# Mutating a minibinder against SlyA

SlyA is a transcriptional regulator, here from Yersinia pestis bv. Antiqua. The site is mostly helical, mixing nonpolar side chains with polar and charged ones, including several arginines.

Target sequence: MESTLGSDLARLVRVWRALIDPRLKPLELTQTHWVTLYNINRLPPEQSQIQLAKAIGIEQPSLVRTLDQLEEKGLITRHTCANDRRAKRIKLTEQSSPIIEQVDGVICSTRKEILGGISSDEIAVLSGLIDKLEKNIIQLQTK

Starting binder, with 84 residues and four helices: SFFLKQLQGYYRQVFEYLESLLKQGYTAGEAKKLATKFADDELEIDSLKDAAETSLREGDSEALRNFFESKARSDRIFLKQMLS

All structures and binding changes here are computed, and none is confirmed by measurement. Each step mutates the running best, initially the starting binder.

## 1. E44->Q and K80->I

Binder E44, in helix 3, hydrogen-bonds to target S62. K80, in helix 4, touches target I130, hydrogen-bonds to S127 and forms a salt bridge with D131. Set against the running best, the variant's predicted binding is inferior. Q44 only grazes S62 and I80 keeps just I130, so the lost polar bonds are a likely cause.

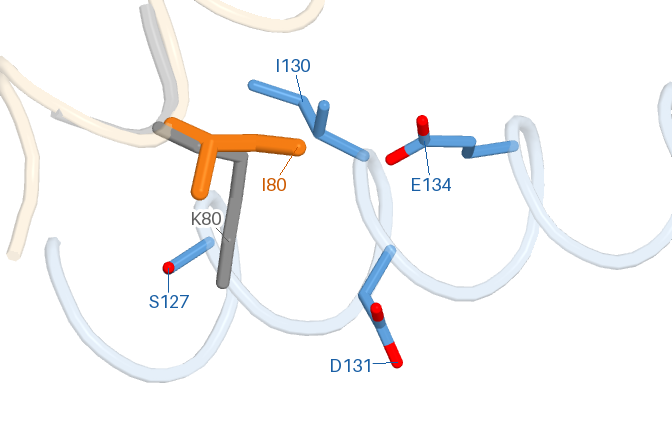
K80->I beside target S127, I130, D131 and E134, with the old side chain gray, the new orange and target residues blue. In every panel, a dashed line is a polar contact in that particular model; a bond that most other predictions lack is treated as absent in the text.

## 2. Q24->E and M82->F

Binder Q24, in helix 1, touches target P22, while M82, in helix 4, nestles against target W16, Y38 and I107. Carrying both mutations, the binder forms a weaker predicted interaction. No reliable pose emerges, though a rigid ring may fit poorly where flexible methionine sits.

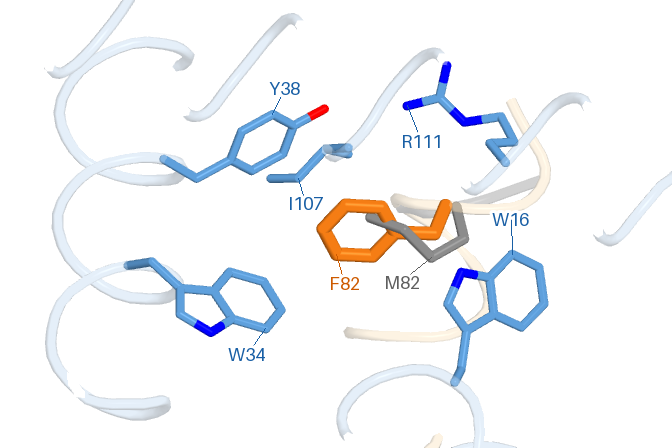
M82->F with target W16, W34, Y38, I107 and R111.

## 3. D75->Y and F78->D

In binder helix 4, D75 meets target A10 and V13, and F78 meets target V13, W16, R17 and W34. Given these mutations, predicted binding drops sharply. The pose is uncertain. Placing a charge in largely nonpolar surroundings is plausibly costly, but the bulky tyrosine may also contribute.

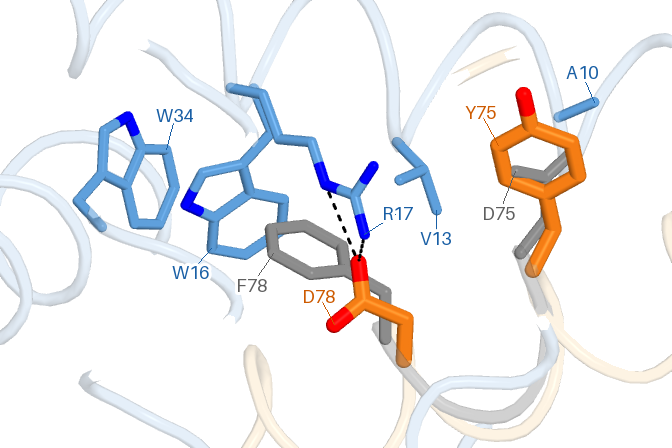
F78->D and D75->Y with target A10, V13, W16, R17 and W34.

## 4. L43->D

Binder L43, in helix 3, has no steady target contact. L43->D is worth a look, because it improves predicted binding. D43 hydrogen-bonds to target T30 and T32, whose hydroxyls likely suit a carboxylate. The pose also shifts, bringing binder F2 against target L5 and L133. The mutation is carried forward.

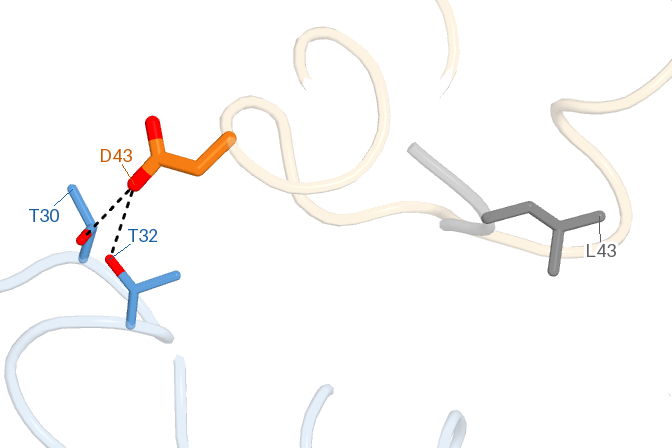
L43->D with target T30 and T32, the old binder overlaid on the new pose.

## 5. D43->T

Binder D43 bonds to both target threonines. Against the running best, the D43->T variant's predicted binding is probably inferior. T43 instead touches target R65 and hydrogen-bonds to Q69, suggesting that one hydroxyl cannot replace the carboxylate's two accepting oxygens.

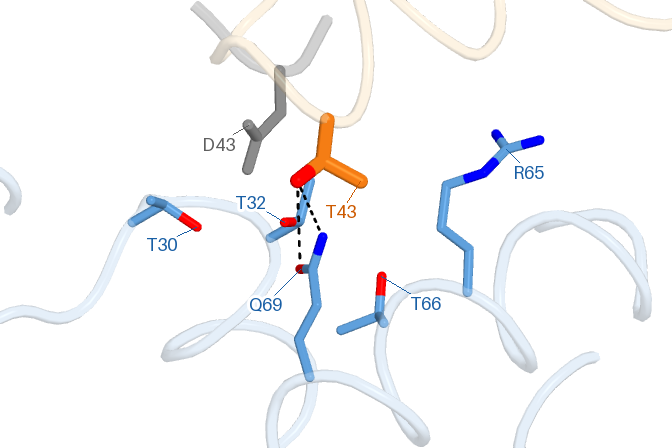
D43->T with target T30, T32, R65, T66 and Q69.

## 6. Y10->T and S84->Q

Binder Y10, in helix 1, covers target G6, S7 and A10, and the backbone of terminal S84 hydrogen-bonds to target R111. With both mutations, the modelled interaction is weaker. The pose shifts, leaving T10 and Q84 hardly engaged. Threonine may be too short to reach those small target residues.

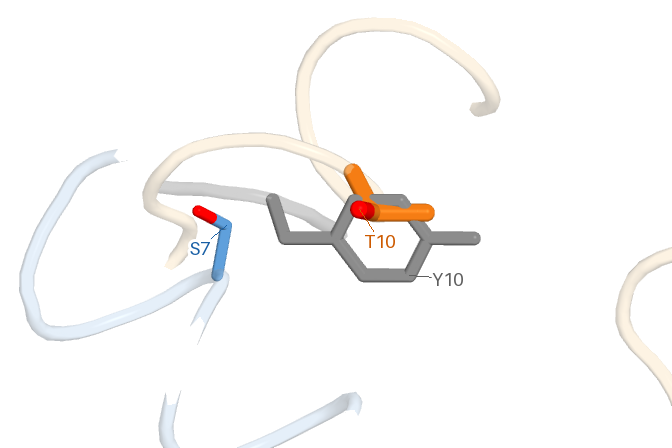
Y10->T with target S7, the old binder overlaid on the new pose.

## 7. L7->F

Binder L7, in helix 1, rests on target L9 and A10. Given L7->F, computed binding drops. F7 keeps L9 but trades A10 for target G6, and nearby binder F3 changes partners. The larger ring seems to disturb the helix's fit.

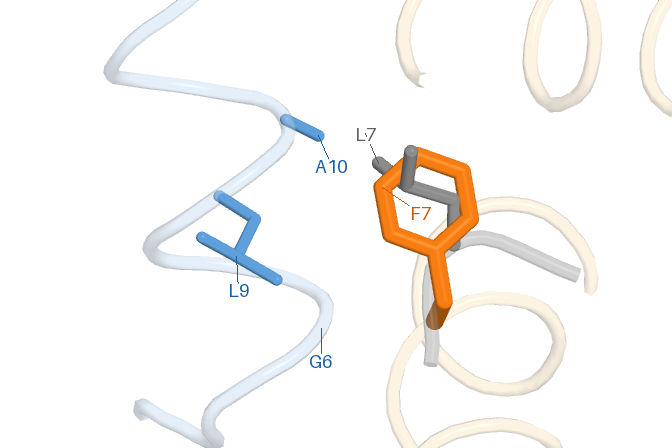
L7->F with target G6, L9 and A10.

## 8. S70->I and R73->Y

In binder helix 4, S70 hydrogen-bonds to the backbone of target G57, while R73 touches G57 and pairs with target E59. The combination deserves a look, because it greatly impairs predicted binding. No dependable pose explains why, though two bulky replacements might crowd this target loop.

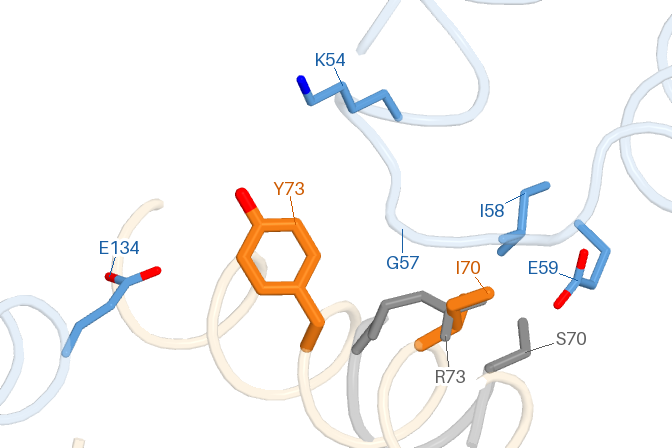
S70->I and R73->Y with target K54, G57, I58, E59 and E134.

## 9. Q6->M and Y10->Q

In binder helix 1, Q6 touches target L5 and L9, and Y10 covers target G6, S7 and A10. Compared with the running best, predicted binding is inferior. In a shifted pose, M6 meets target I137 and Q10 hydrogen-bonds to target R14. These contacts apparently fail to replace the original packing.

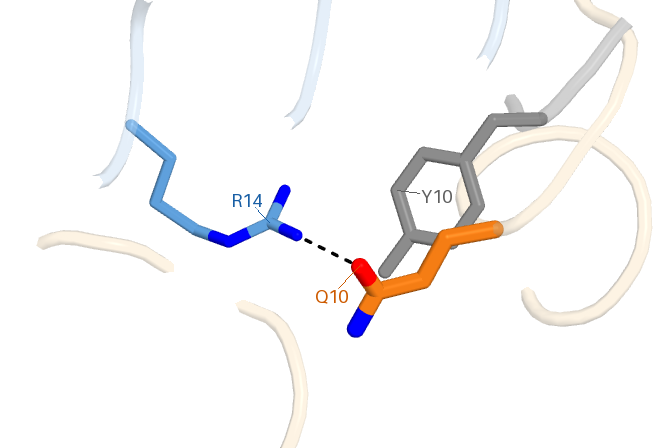
Y10->Q with target R14, the old binder overlaid on the new pose.

## 10. S47->N and R73->E

Binder S47, in helix 3, lacks a steady target partner, while R73 forms its salt bridge with target E59. Carrying both mutations, the binder forms a stronger predicted interaction. N47 hydrogen-bonds to target S62 and R65, and E73 still touches target G57 but loses the bridge. The longer amide's bonds may outweigh that loss, although neither mutation is tested alone. Both are kept.

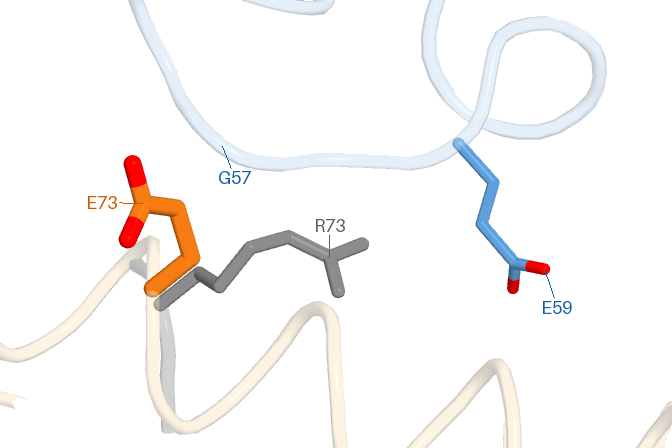
R73->E with target G57 and E59.

## 11. A39->L and M82->W

Binder loop residue A39 grazes target R14, and M82 lies against target W16, Y38 and I107. Given these mutations, predicted binding drops. L39 remains peripheral. W82 gains target I20 but loses Y38 and a backbone hydrogen bond to target R111, suggesting that the large indole sits awkwardly.

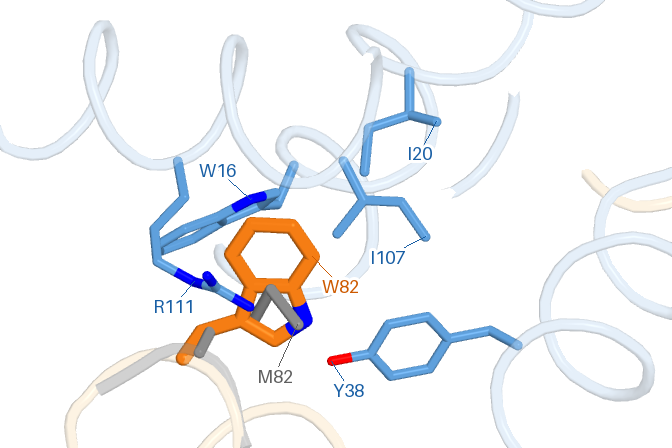
M82->W with target W16, I20, Y38, I107 and R111.

## 12. F2->S and V14->L

In binder helix 1, F2 contacts target L5, I130, L133 and E134, and V14 touches target M1. The pair merits attention, because it impairs modelled binding. S2 retains only E134, and L14 has no lasting contact. Lost nonpolar packing is the likely cost.

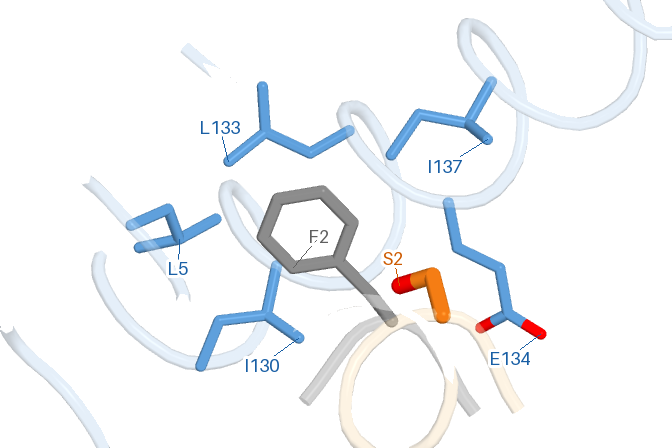
F2->S with target L5, I130, L133, E134 and I137.

## 13. K71->E

Binder K71, in helix 4, sits near target R17, another positive charge. Set against the running best, K71->E shows inferior predicted binding. E71 finds no steady partner, so removing the repulsion yields no salt bridge. Binder L83 and S84 lose contacts, but the local chemistry does not explain the result.

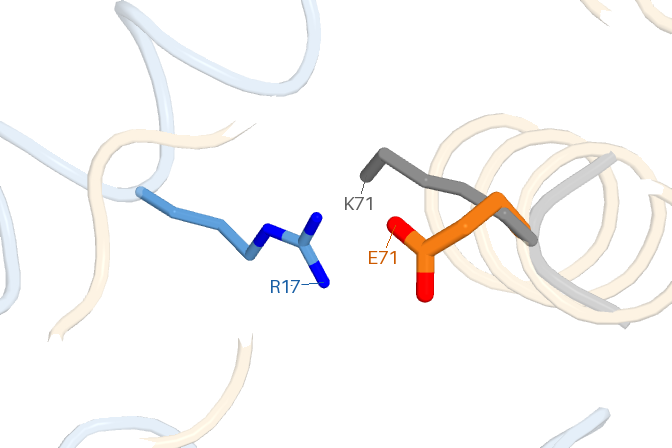
K71->E with target R17.

## 14. F2->S and Q24->R

Binder F2 contacts target L5, I130, L133 and E134, while Q24 now has no steady partner. With both mutations, the computed interaction is weaker. S2 keeps only L133, R24 stays unengaged, and binder D43 loses its threonine bonds. Two setbacks sharing F2->S suggest that the ring matters, without isolating it.

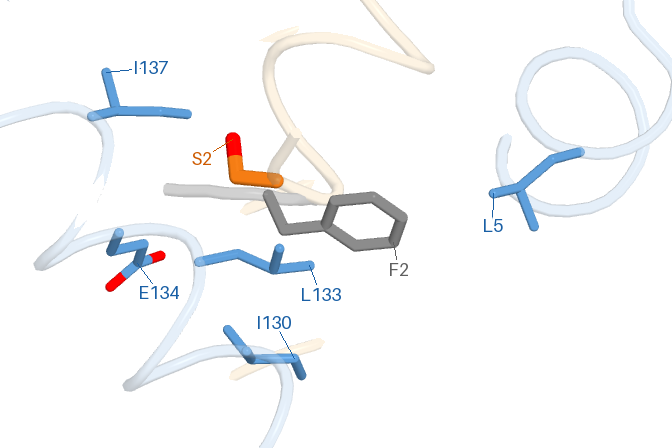
F2->S with target L5, I130, L133, E134 and I137.

## 15. N66->H and M82->D

In binder helix 4, N66 brushes target E59, and M82 meets target W16, Y38 and I107. Given these mutations, predicted binding drops steeply. H66 makes only glancing contacts. D82 forms a salt bridge with target R111 but loses Y38 and I107. That bridge probably cannot repay putting a charge in a nonpolar pocket.

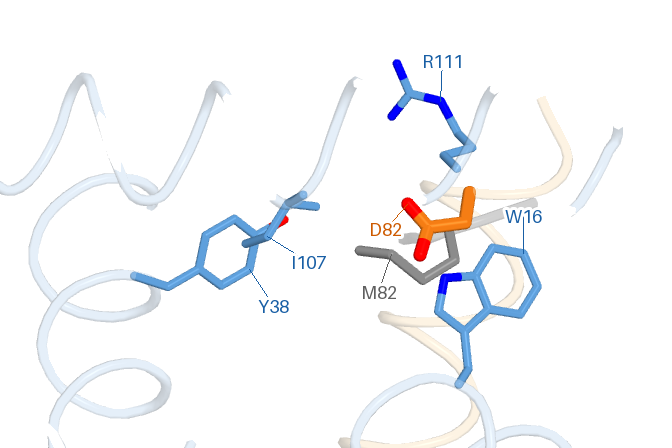
M82->D with target W16, Y38, I107 and R111.

## 16. F3->M and I45->L

Binder F3, in helix 1, touches target L9 and I130, while I45, in helix 3, has no steady target contact. The pair is worth a look, because it greatly improves predicted binding. M3 only skims the target and L45 stays unengaged. Elsewhere, binder F2 trades target I130 for I137, and binder S74 hydrogen-bonds to the backbone of target I56. The helices may settle better, but these contacts hardly explain so large a gain. Both mutations are carried forward.

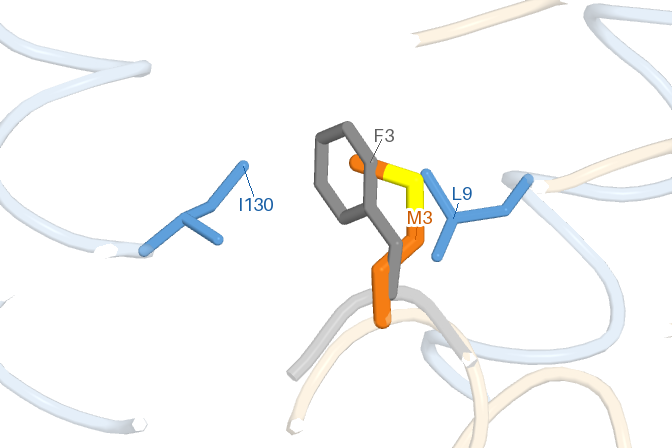
F3->M with target L9 and I130.

## 17. Y11->L and Q81->H

Binder Y11, in helix 1, touches target A10. Q81, in helix 4, hydrogen-bonds to target N39 and leans on R42. Against the running best, predicted binding is far inferior. No trustworthy pose emerges, so the loss of either tyrosine's ring or glutamine's amide could be responsible.

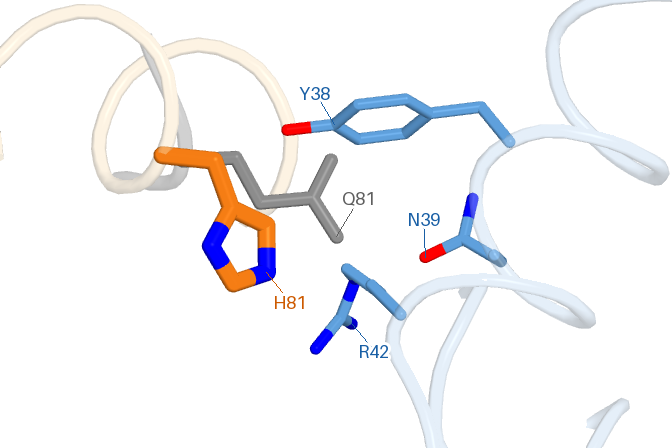
Q81->H with target Y38, N39 and R42.

## 18. D40->W and D50->L

Binder loop residue D40 touches target R14, and D50, in helix 3, forms a salt bridge with target R65. Carrying both mutations, the binder has a weaker predicted interaction. Each replacement still touches its arginine, but the bridge disappears. These positive residues likely prefer acidic neighbors.

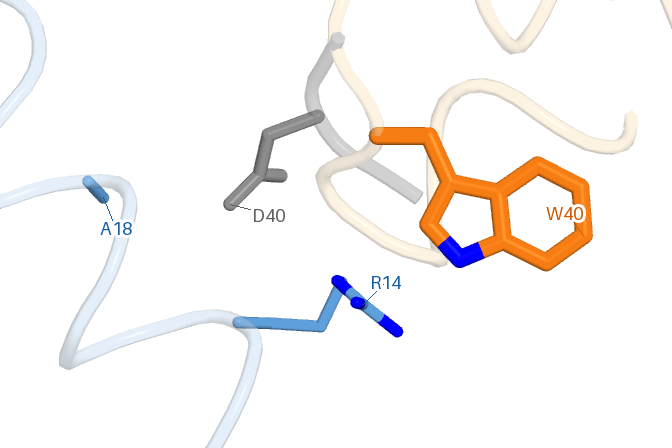
D40->W with target R14 and A18.

## 19. Y10->N and Y11->Q

Binder Y10 covers target G6, S7 and A10, and Y11 also touches A10. Given these mutations, modelled binding drops sharply. Neither amide holds a contact, the pose shifts, and binder F2 leaves its nonpolar partners. The rings probably help seat helix 1.

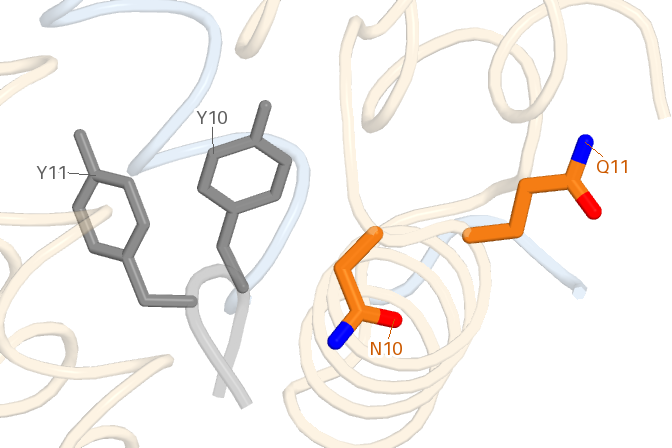
Y10->N and Y11->Q, the old binder overlaid on the new pose, with no target residue near enough to draw.

## What SlyA wants from a binder

The overall best comes from step 16 and carries F3->M, L43->D, I45->L, S47->N and R73->E. Its predicted binding is far better than the starting binder's, and its interface is confidently modelled.

Final sequence: SFMLKQLQGYYRQVFEYLESLLKQGYTAGEAKKLATKFADDEDELDNLKDAAETSLREGDSEALRNFFESKAESDRIFLKQMLS

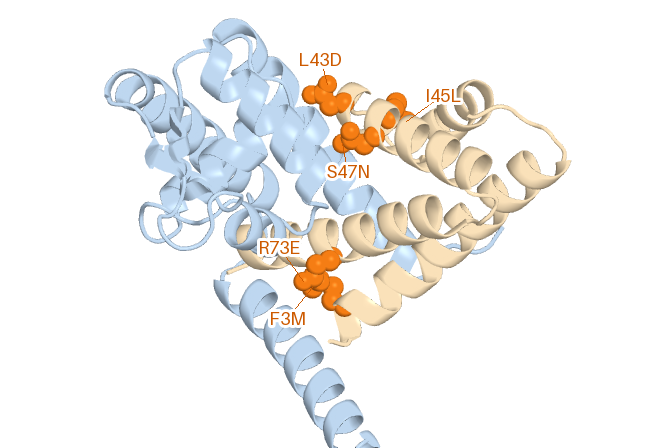
The final complex, with the target pale blue, the binder pale orange and side chains that differ from the start as orange spheres.

The predictions favor a nonpolar core on binder helix 4, with F78 against target W16 and W34, and flexible M82 against target W16, Y38 and I107. Beside them, binder S74 and Q81 supply hydrogen bonds. On helix 1, they favor aromatic F2, Y10 and Y11, with leucine at position 7. Helix 3 does best with polar partners: D43 for target T30 and T32, N47 (tested with E73) for target S62 and R65, and D50 for R65. Binder M3 and L45 are favored together, for unclear reasons.

The predictions discourage acids at binder positions 78 and 82, rings at 7 and 82, smaller polar replacements at 2, 10 and 11, and charge reversal at 71. Most of these preferences come from paired mutations, so each position's share remains an inference.